The target was a cupin from Nocardioidaceae. Its site combined strand residues, several of them hydrophobic, with loops rich in glutamate.

Target sequence: MHIHREDESQTVYGGNFVGEVHLEMLDEAEDESKPDIARVSFEGAAVTHWHSHPGGQRLLILDGRARVGTESDGELQLEPGSFVYTPPGERHYHGSAQDGGCTMLAVTWGTTDWEDQTPPTIDTELDHHHNATTRSTK

Starting nanobody (VHH): QVQLVESGGGLVQAGGSLRLSCAASGIIFSDFSMAWYRQDPGKQRALVARISHVGRIKYDDSVKGRFTISRDNAKNTVHLQMNSLKPEDTAVYYCNAKDVAAQQRYWGQGTQVTVSS

A model of the two together, with the target as the first chain:
């Protein structure tokens, strides 16, 4: 039996995230057949870029209200206790639904395929119903 | 471009020591979990030692007390001090760098360690 005690979390700005994210690795995969297990806290309205996982991902919403989006299902808002499965290769994003933040347990297989594309903003533009996709130059 | 370059492998007699080094470039080294893996012929790579971005260390049971992993964030290097080497330590050793926030992994090309009896 191994017990993880709370370690210093890593604050992440930019790159593959919009806004401020705190990530704590609870169990680090030793090979691609095993998952990374992390506690991820999205501050305010923070969110991931679009991405996919070669071995899929499972999320459990621990606190706050989350948003999760896919191409086929659109965006859903989720409360604590909600469980999400994204199968291998499914493009998605996830984060906080509002300014109140959100915390998730993330269970992830394989090396993540990150995109430059950011998800839709949480504030709806009533005069312009465009969900424009913008790629950032690296 | 992310690059990991191992050095310090070679041939050594049983009971001897080697120090493996891995120089990393193209990453923010202090944000990465660094590890050494070994690969035996016909087997998958297996963890030998890992040192997290905050200095938390894990060893495979077979090397505890003999091997020491360390990192130098100023030089972007990770080291494996291998003491009291045994013939069963013979393998190709790989450096691994993992960005846990981005869930991305990088591998070096490996360095051969051969321990003769």
């Amino acid at each position: 039996m191994h017990i993880h005690r709370e370690d210093e979390s890593q604050t992440v700005y930019g790159g593959n995230f919009v806004g401020e994210v705190h990530l704590e690795m609870l169990d680090e995969a030793e090979d691609e057949s095993k998952p990374d297990i992390a506690r991820v806290s999205f501050e305010g309205a923070a969110v991931t870029h679009w991405h996919s996982h070669p071995g899929g991902q499972r999320l459990l919403i621990l606190d706050g209200r989350a948003r999760v989006g896919t191409e086929s299902d659109g965006e859903l808002q989720l409360e604590p206790g909600s469980f999400v499965y994204t199968p291998p290769g499914e493009r998605h994003y996830h984060g906080s639904a509002q300014d109140g933040g959100c915390t998730m347990l993330a269970v992830t297989w394989g090396t993540t395929d990150w995109e430059d594309q950011t998800p839709p903003t949480i504030d709806t533009e009533l005069d312009h119903h465009h969900n424009a996709t913008t790629r950032s130059t690296k | 471009q992310v690059q990991l370059v191992e050095s310090g492998g070679g041939l050594v007699q049983a009971g001897g020591s080697l120090r493996l080094s891995c120089a990393a470039s193209g990453i923010i080294f202090s944000d990465f979990s660094m590890a050494w893996y070994r690969q035996d012929p016909g087997k998958q790579r297996a963890l030998v030692a890992r040192i997290s971005h905050v200095g938390r260390i894990k060893y495979d049971d077979s090397v505890k007390g003999r091997f020491t992993i360390s990192r130098d964030n100023a030089k972007n290097t990770v080291h494996l001090q291998m003491n009291s080497l045994k013939p069963e330590d013979t393998a190709v050793y790989y450096c691994n760098a993992k960005d846990v926030a981005a869930q991305q992994r990088y591998w070096g090309q490996g360095t051969q360690v051969t321990v003769s009896s």

All structures and binding outcomes here were computational predictions, and none came from an assay.

In the starting model, with each chain numbered sequentially, the binder's Arg50, Arg56, Lys58, Lys98 and Arg105 faced the target's acidic Asp7, Glu28, Glu30 and Asp36. CDR3 also covered target Val12, Leu23 and Met25 and ran alongside Thr112 and Trp114. Each trial made replacements in the template, meaning the best design up to that point.

## Trial 1: H53Y/Q103N

Binder His53, in CDR2, rested on target Gln10, while Gln103, in CDR3, lay against target Thr108 and hydrogen-bonded to Thr112. The set H53Y/Q103N was predicted to outperform the starting design and became the template. Tyr53 extended its packing to target Met25. Asn103 kept the bonding to Thr112 and added a hydrogen bond to the target's Gly110 backbone. The shorter amide probably suited that loop, although either replacement could have supplied the gain.

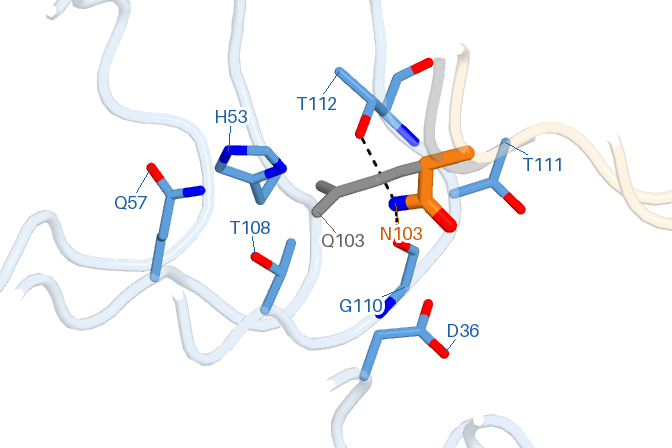
Q103N, with the old side chain in gray, the new one in orange, and target residues including Thr108, Gly110 and Thr112 in blue. Dashes in these pictures mark polar contacts in a single prediction; the text follows the consensus of the predictions, so the two can differ.

## Trial 2: V100L/A102D

In CDR3, Val100 leaned on target Met25, and the Ala102 backbone hydrogen-bonded to target Trp114. The V100L/A102D variant brought neither gain nor loss in predicted binding, so the template stood. Leu100 only grazed target Leu23 and Met25. Asp102 took over the backbone pairing with target Thr112, while binder Asn103 moved to target Asp36. The loop seemed to have traded one arrangement for an equivalent one.

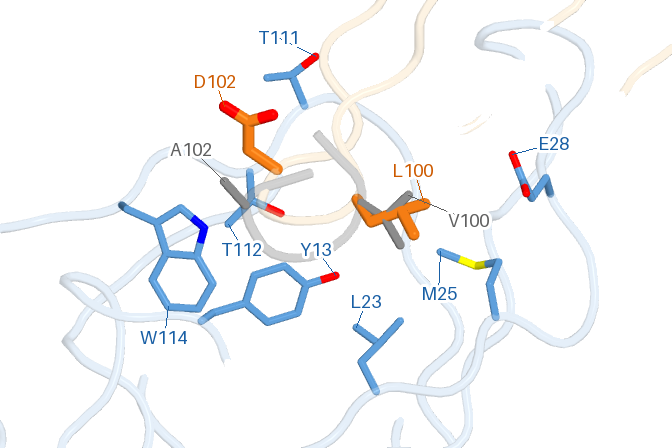
V100L/A102D near target Leu23, Met25, Thr112 and Trp114.

## Trial 3: A101L

The methyl group of CDR3 Ala101 sat against target Val12. Introducing A101L lowered predicted binding, and alanine stayed. Leucine reached target Gln10 and Leu23 as well as Val12, so the contacts alone did not explain the loss. Its bulk may have been awkward to accommodate against these strands.

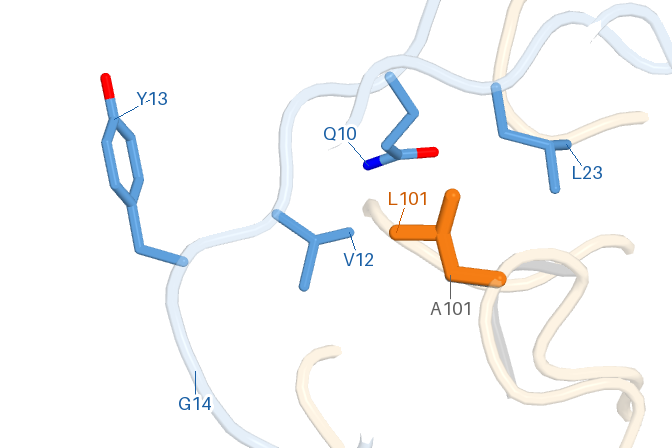
A101L beside target Gln10, Val12 and Leu23.

## Trial 4: S52N

Ser52, in CDR2, made only glancing contact with target Glu28. S52N outperformed the template in the prediction and was carried forward. Asparagine hydrogen-bonded to Glu28, whose salt bridge passed from binder Arg50 to Lys98. The likely benefit was a donor long enough to reach the acidic surface.

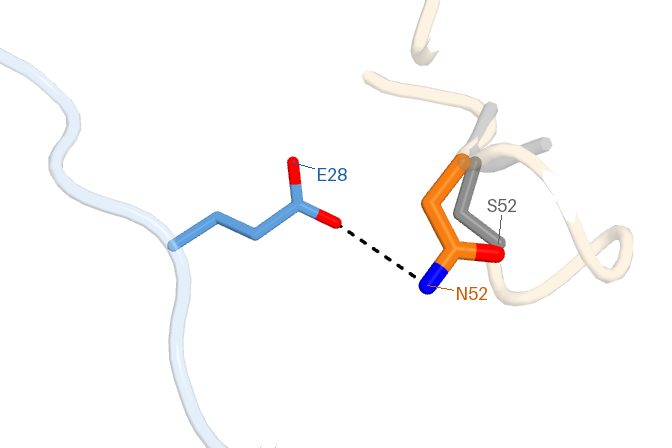
S52N next to target Glu28.

## Trial 5: D31T/Y53H/V54A/R56S

Asp31, in CDR1, touched target Gln10. In CDR2, Tyr53 met target Gln10 and Met25, Val54 met Asp7 and Glu8, and Arg56 engaged His4 and Asp7. The D31T/Y53H/V54A/R56S variant was a keeper, predicted to bind better, and became the template.

Thr31 made a backbone hydrogen bond to Gln10, and the restored His53 bonded to Gln10 and the Glu8 backbone. Ala54 stayed against Glu8, Ser56 scarcely reached it, and binder Asn52 switched to it from target Glu28. CDR2 appeared to have settled around Glu8, though no single replacement could be credited.

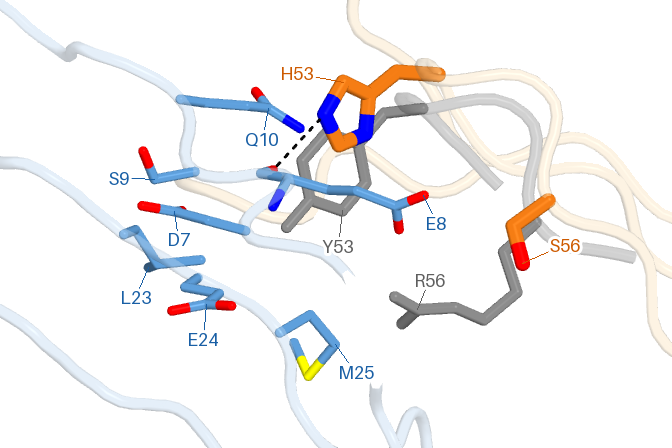
Y53H/R56S with target Asp7, Glu8, Gln10 and Met25.

## Trial 6: R50T/N52Y

Binder Arg50 formed a salt bridge with target Glu28, and Asn52 hydrogen-bonded to target Glu8. Introducing R50T/N52Y sharply lowered predicted binding, and the pair was discarded. The binder could no longer be placed reliably, leaving no contacts to interpret. Losing a positive charge or crowding CDR2 with a ring could each have been responsible.

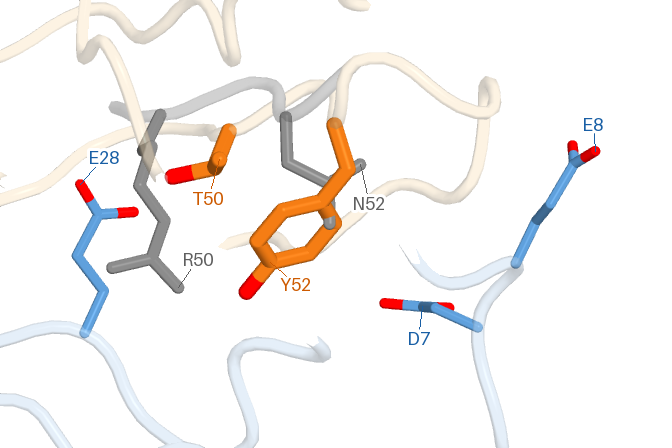
R50T/N52Y with target Asp7, Glu8 and Glu28.

## Trial 7: N52K/A54H/Q104S/R105K

Binder Asn52 and Ala54 both contacted target Glu8. In CDR3, Gln104 bonded to the target's Thr112 backbone, and Arg105 engaged its Glu28 and Ala29. The set N52K/A54H/Q104S/R105K was predicted to underperform the template by a wide margin. Its position on the target was uncertain, perhaps because polar contacts in both loops had been disturbed at once.

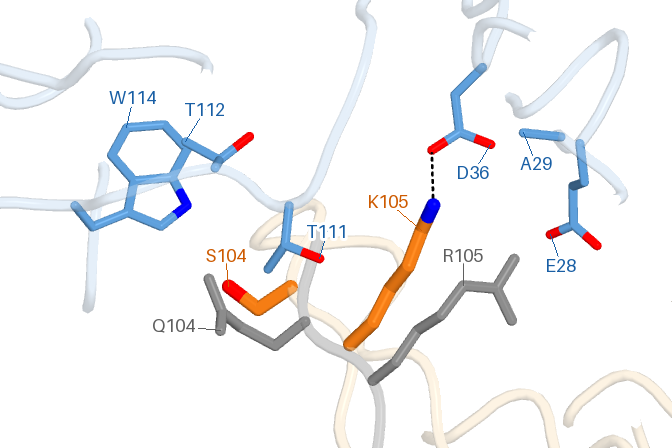
Q104S/R105K with target Glu28, Ala29 and Thr112.

## Trial 8: R50K/N52Q/S56R/N103E

Binder Arg50 paired with target Glu28, Asn52 bonded to Glu8, Ser56 brushed that same glutamate, and Asn103 held the target loop from Gly110 to Thr112. The R50K/N52Q/S56R/N103E variant was dropped, with far worse predicted binding. No dependable geometry emerged. A carboxylate at binder position 103 might have been repelled by nearby target Asp36, but the other replacements were equally suspect.

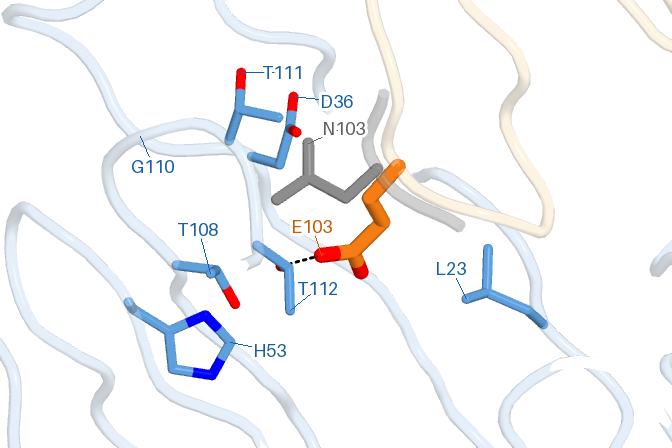
N103E among target Asp36, Gly110, Thr111 and Thr112.

## Trial 9: S33Q/R50S

CDR1 Ser33 and CDR2 Arg50 converged on target Glu28, through a hydrogen bond and a salt bridge respectively. Introducing S33Q/R50S greatly reduced predicted binding, and the template was retained. The modelled complex was too uncertain to read. Serine has neither the reach nor the charge of arginine, a plausible cause, though glutamine may also have contributed.

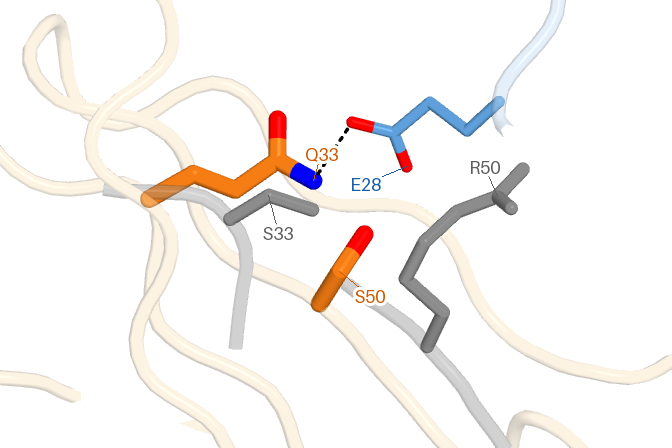
S33Q/R50S around target Glu28.

## Trial 10: H53F

Binder His53 lay against target Glu8 and Gln10 and hydrogen-bonded to both. H53F fell far short of the template in predicted binding. Phenylalanine merely skimmed target Glu8 and Ser9, and binder Thr31 and Asn52 lost their hydrogen bonds too. The position apparently needed a ring capable of hydrogen bonding, as histidine and the earlier tyrosine both were.

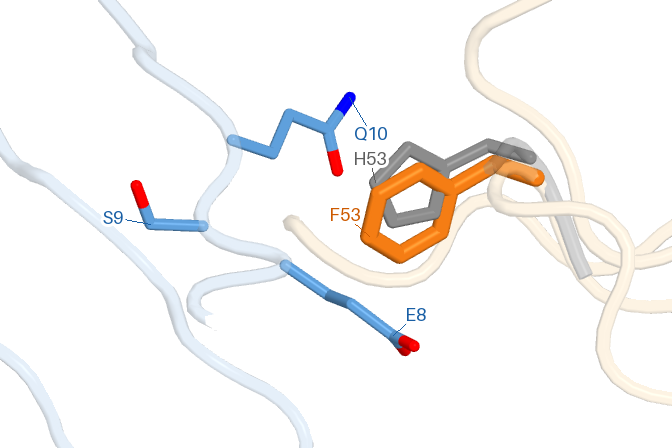
H53F beside target Glu8, Ser9 and Gln10.

## Trial 11: S33G/S56D/V100F/N103T

Binder Ser33 bonded to target Glu28, Ser56 lay at the edge of Glu8, Val100 touched Met25, and Asn103 bonded to Gly110 and Thr112. The S33G/S56D/V100F/N103T variant was rejected, being predicted to bind much worse. Without a trustworthy placement, the cause remained open. An added acid near target Glu8 and the loss of the Asn103 amide were both reasonable candidates.

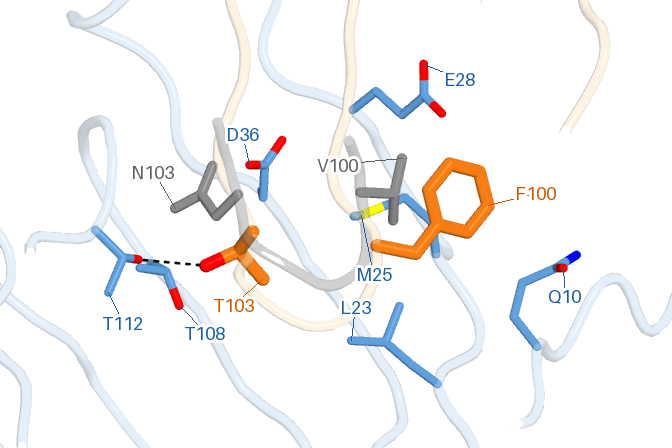
V100F/N103T with target Leu23, Met25, Thr108 and Thr112.

## Trial 12: S56N

Binder Ser56 was still only just in contact with target Glu8. Introducing S56N left predicted binding essentially intact, and serine was retained. Asparagine made the same marginal contact, suggesting that another small neutral side chain had little to add here.

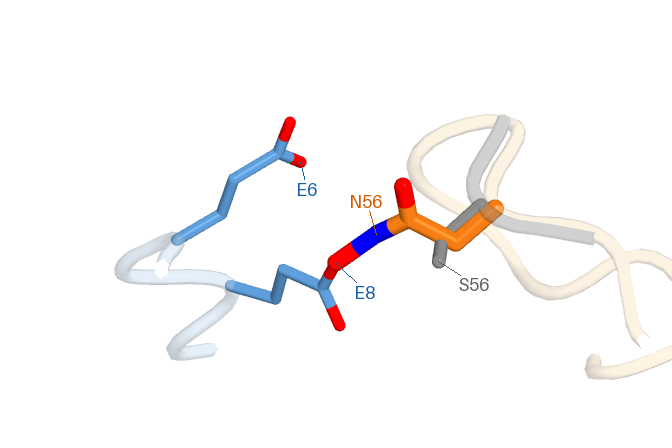
S56N near target Glu6 and Glu8.

## Trial 13: R50K/A101S

Binder Arg50 lay along target Glu28 in a salt bridge, and Ala101 rested on target Val12. The set R50K/A101S was computed to underperform the template heavily. Ser101 still touched Val12, but Lys50 hardly reached Glu28 and made no salt bridge. Charge alone seemed a poor substitute for the longer, planar guanidinium group, although a hydroxyl against valine may also have cost something.

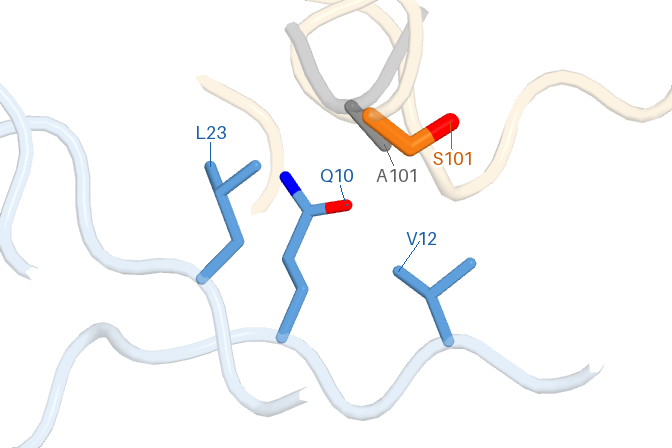
A101S with target Gln10, Val12 and Leu23.

## Trial 14: S33H/S56R

Binder Ser33 hydrogen-bonded to target Glu28, while Ser56 made little of target Glu8. The S33H/S56R variant was kept as the new template, with better predicted binding. His33 preserved the bond to Glu28, and Arg56 formed salt bridges with target Glu6 and Glu8, although binder Val100 lost contact with target Met25. The new charge pairing was the more obvious explanation, but the replacements were not tested separately.

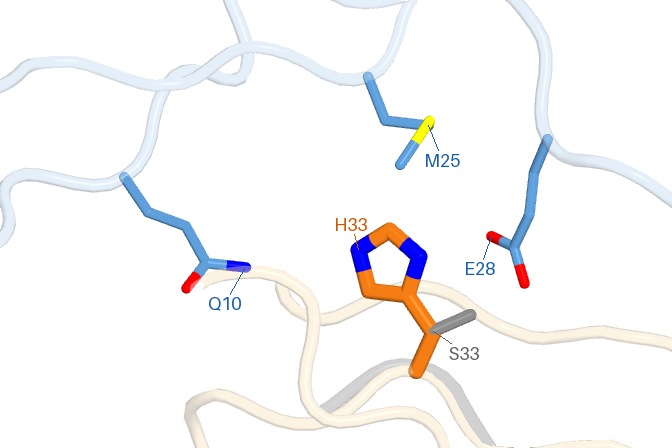
S33H with target Gln10, Met25 and Glu28.

## Trial 15: H33R/R56K

Binder His33 now bonded to target Glu28, and Arg56 spanned target Glu6 and Glu8. Introducing H33R/R56K weakened predicted binding, so neither was adopted. Lys56 paired with Glu8 alone. Arg33 gained a salt bridge to Glu28, but binder Arg105 lost its own. Lysine may have been unable to span the glutamates, or positive charges may have competed around Glu28.

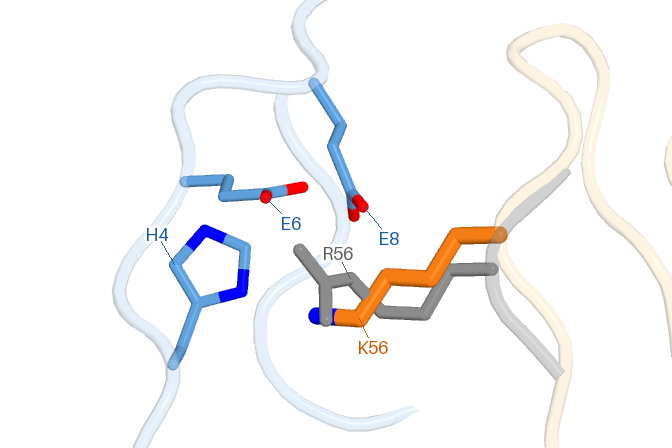
R56K near target His4, Glu6 and Glu8.

## Trial 16: N103Q

Binder Asn103 nestled against target Thr111 and hydrogen-bonded to Thr112 and the Gly110 backbone. N103Q, a return to the starting residue, trailed far behind the template in predicted binding. Glutamine lost those bonds and only brushed target Leu23, Thr112 and Trp114. It had bonded to Thr112 in the starting design, but in this setting its extra methylene apparently spoiled the fit.

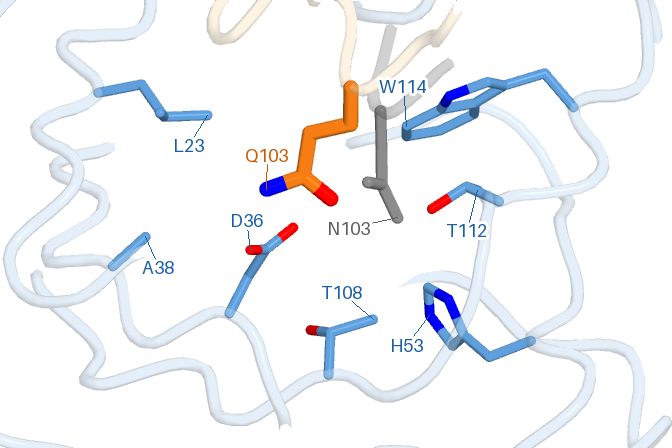
N103Q among target Leu23, Thr108, Thr112 and Trp114.

## Trial 17: A101L/A102M

Binder Ala101 sat on target Val12, and Ala102 bonded through its backbone to target Trp114. The A101L/A102M variant was one to drop, with much weaker predicted binding. Leu101 added contact with target Gln10, and Met102 reached target Asn16 and Phe17, but binder Arg105 let go of target Glu28 and Ala29. The extra bulk may have shifted CDR3, and leucine alone had already been unfavorable.

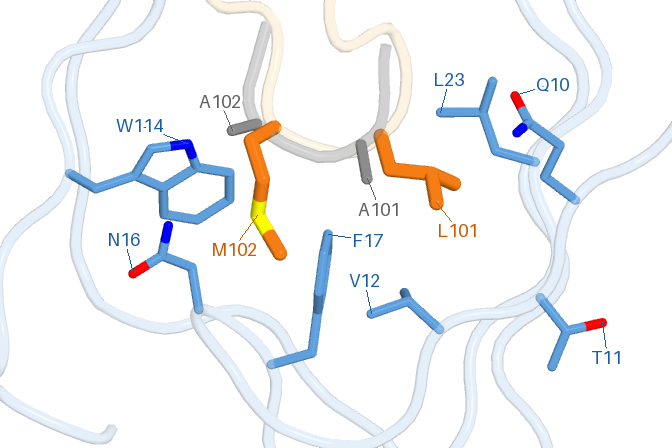
A101L/A102M with target Val12, Asn16, Phe17 and Trp114.

## The resulting design

The best design came from trial 14 and was predicted to bind far better than the start, with a confidently modelled interface. It carried D31T/S33H/S52N/V54A/Q103N, binder positions 53 and 56 having returned to histidine and arginine.

Final sequence: QVQLVESGGGLVQAGGSLRLSCAASGIIFSTFHMAWYRQDPGKQRALVARINHAGRIKYDDSVKGRFTISRDNAKNTVHLQMNSLKPEDTAVYYCNAKDVAANQRYWGQGTQVTVSS

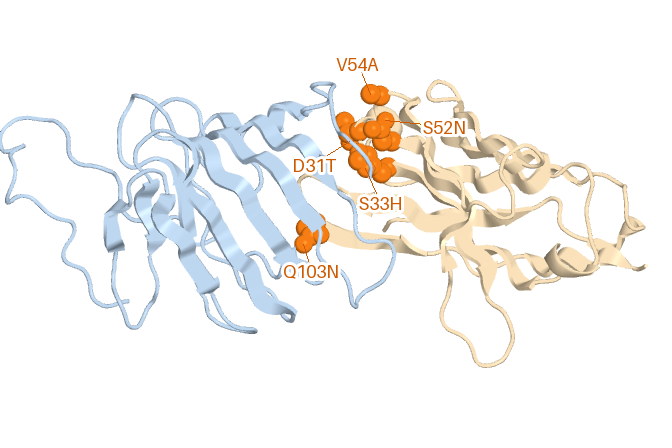
The whole final complex, with the target in pale blue, the binder in pale orange, and side chains that differ from the start as orange spheres.

## What this target wanted

The predictions favored a binder that met the target's glutamates with well-placed positive charges and hydrogen-bond donors. Binder Arg50, Arg105 and His33 surrounded target Glu28, and Arg56 spanned target Glu6 and Glu8. The binder's Asn52 amide and polar His53 ring held the target's Glu8 and Gln10 region. Binder Lys58 and Lys98 paired with target Glu30 and Asp36, though neither lysine was varied.

In CDR3, the predictions preferred a small alanine at position 101 against target Val12, and the short amide of Asn103 along target Gly110 to Thr112. Among single replacements, they argued against phenylalanine at 53, leucine at 101 and glutamine at 103. Every set that removed Arg50 also fared far worse, even with lysine in its place, although other replacements always came with it. Overall, the models favored preserving side-chain length and hydrogen-bonding geometry at these positions and avoiding extra hydrophobic bulk at position 101.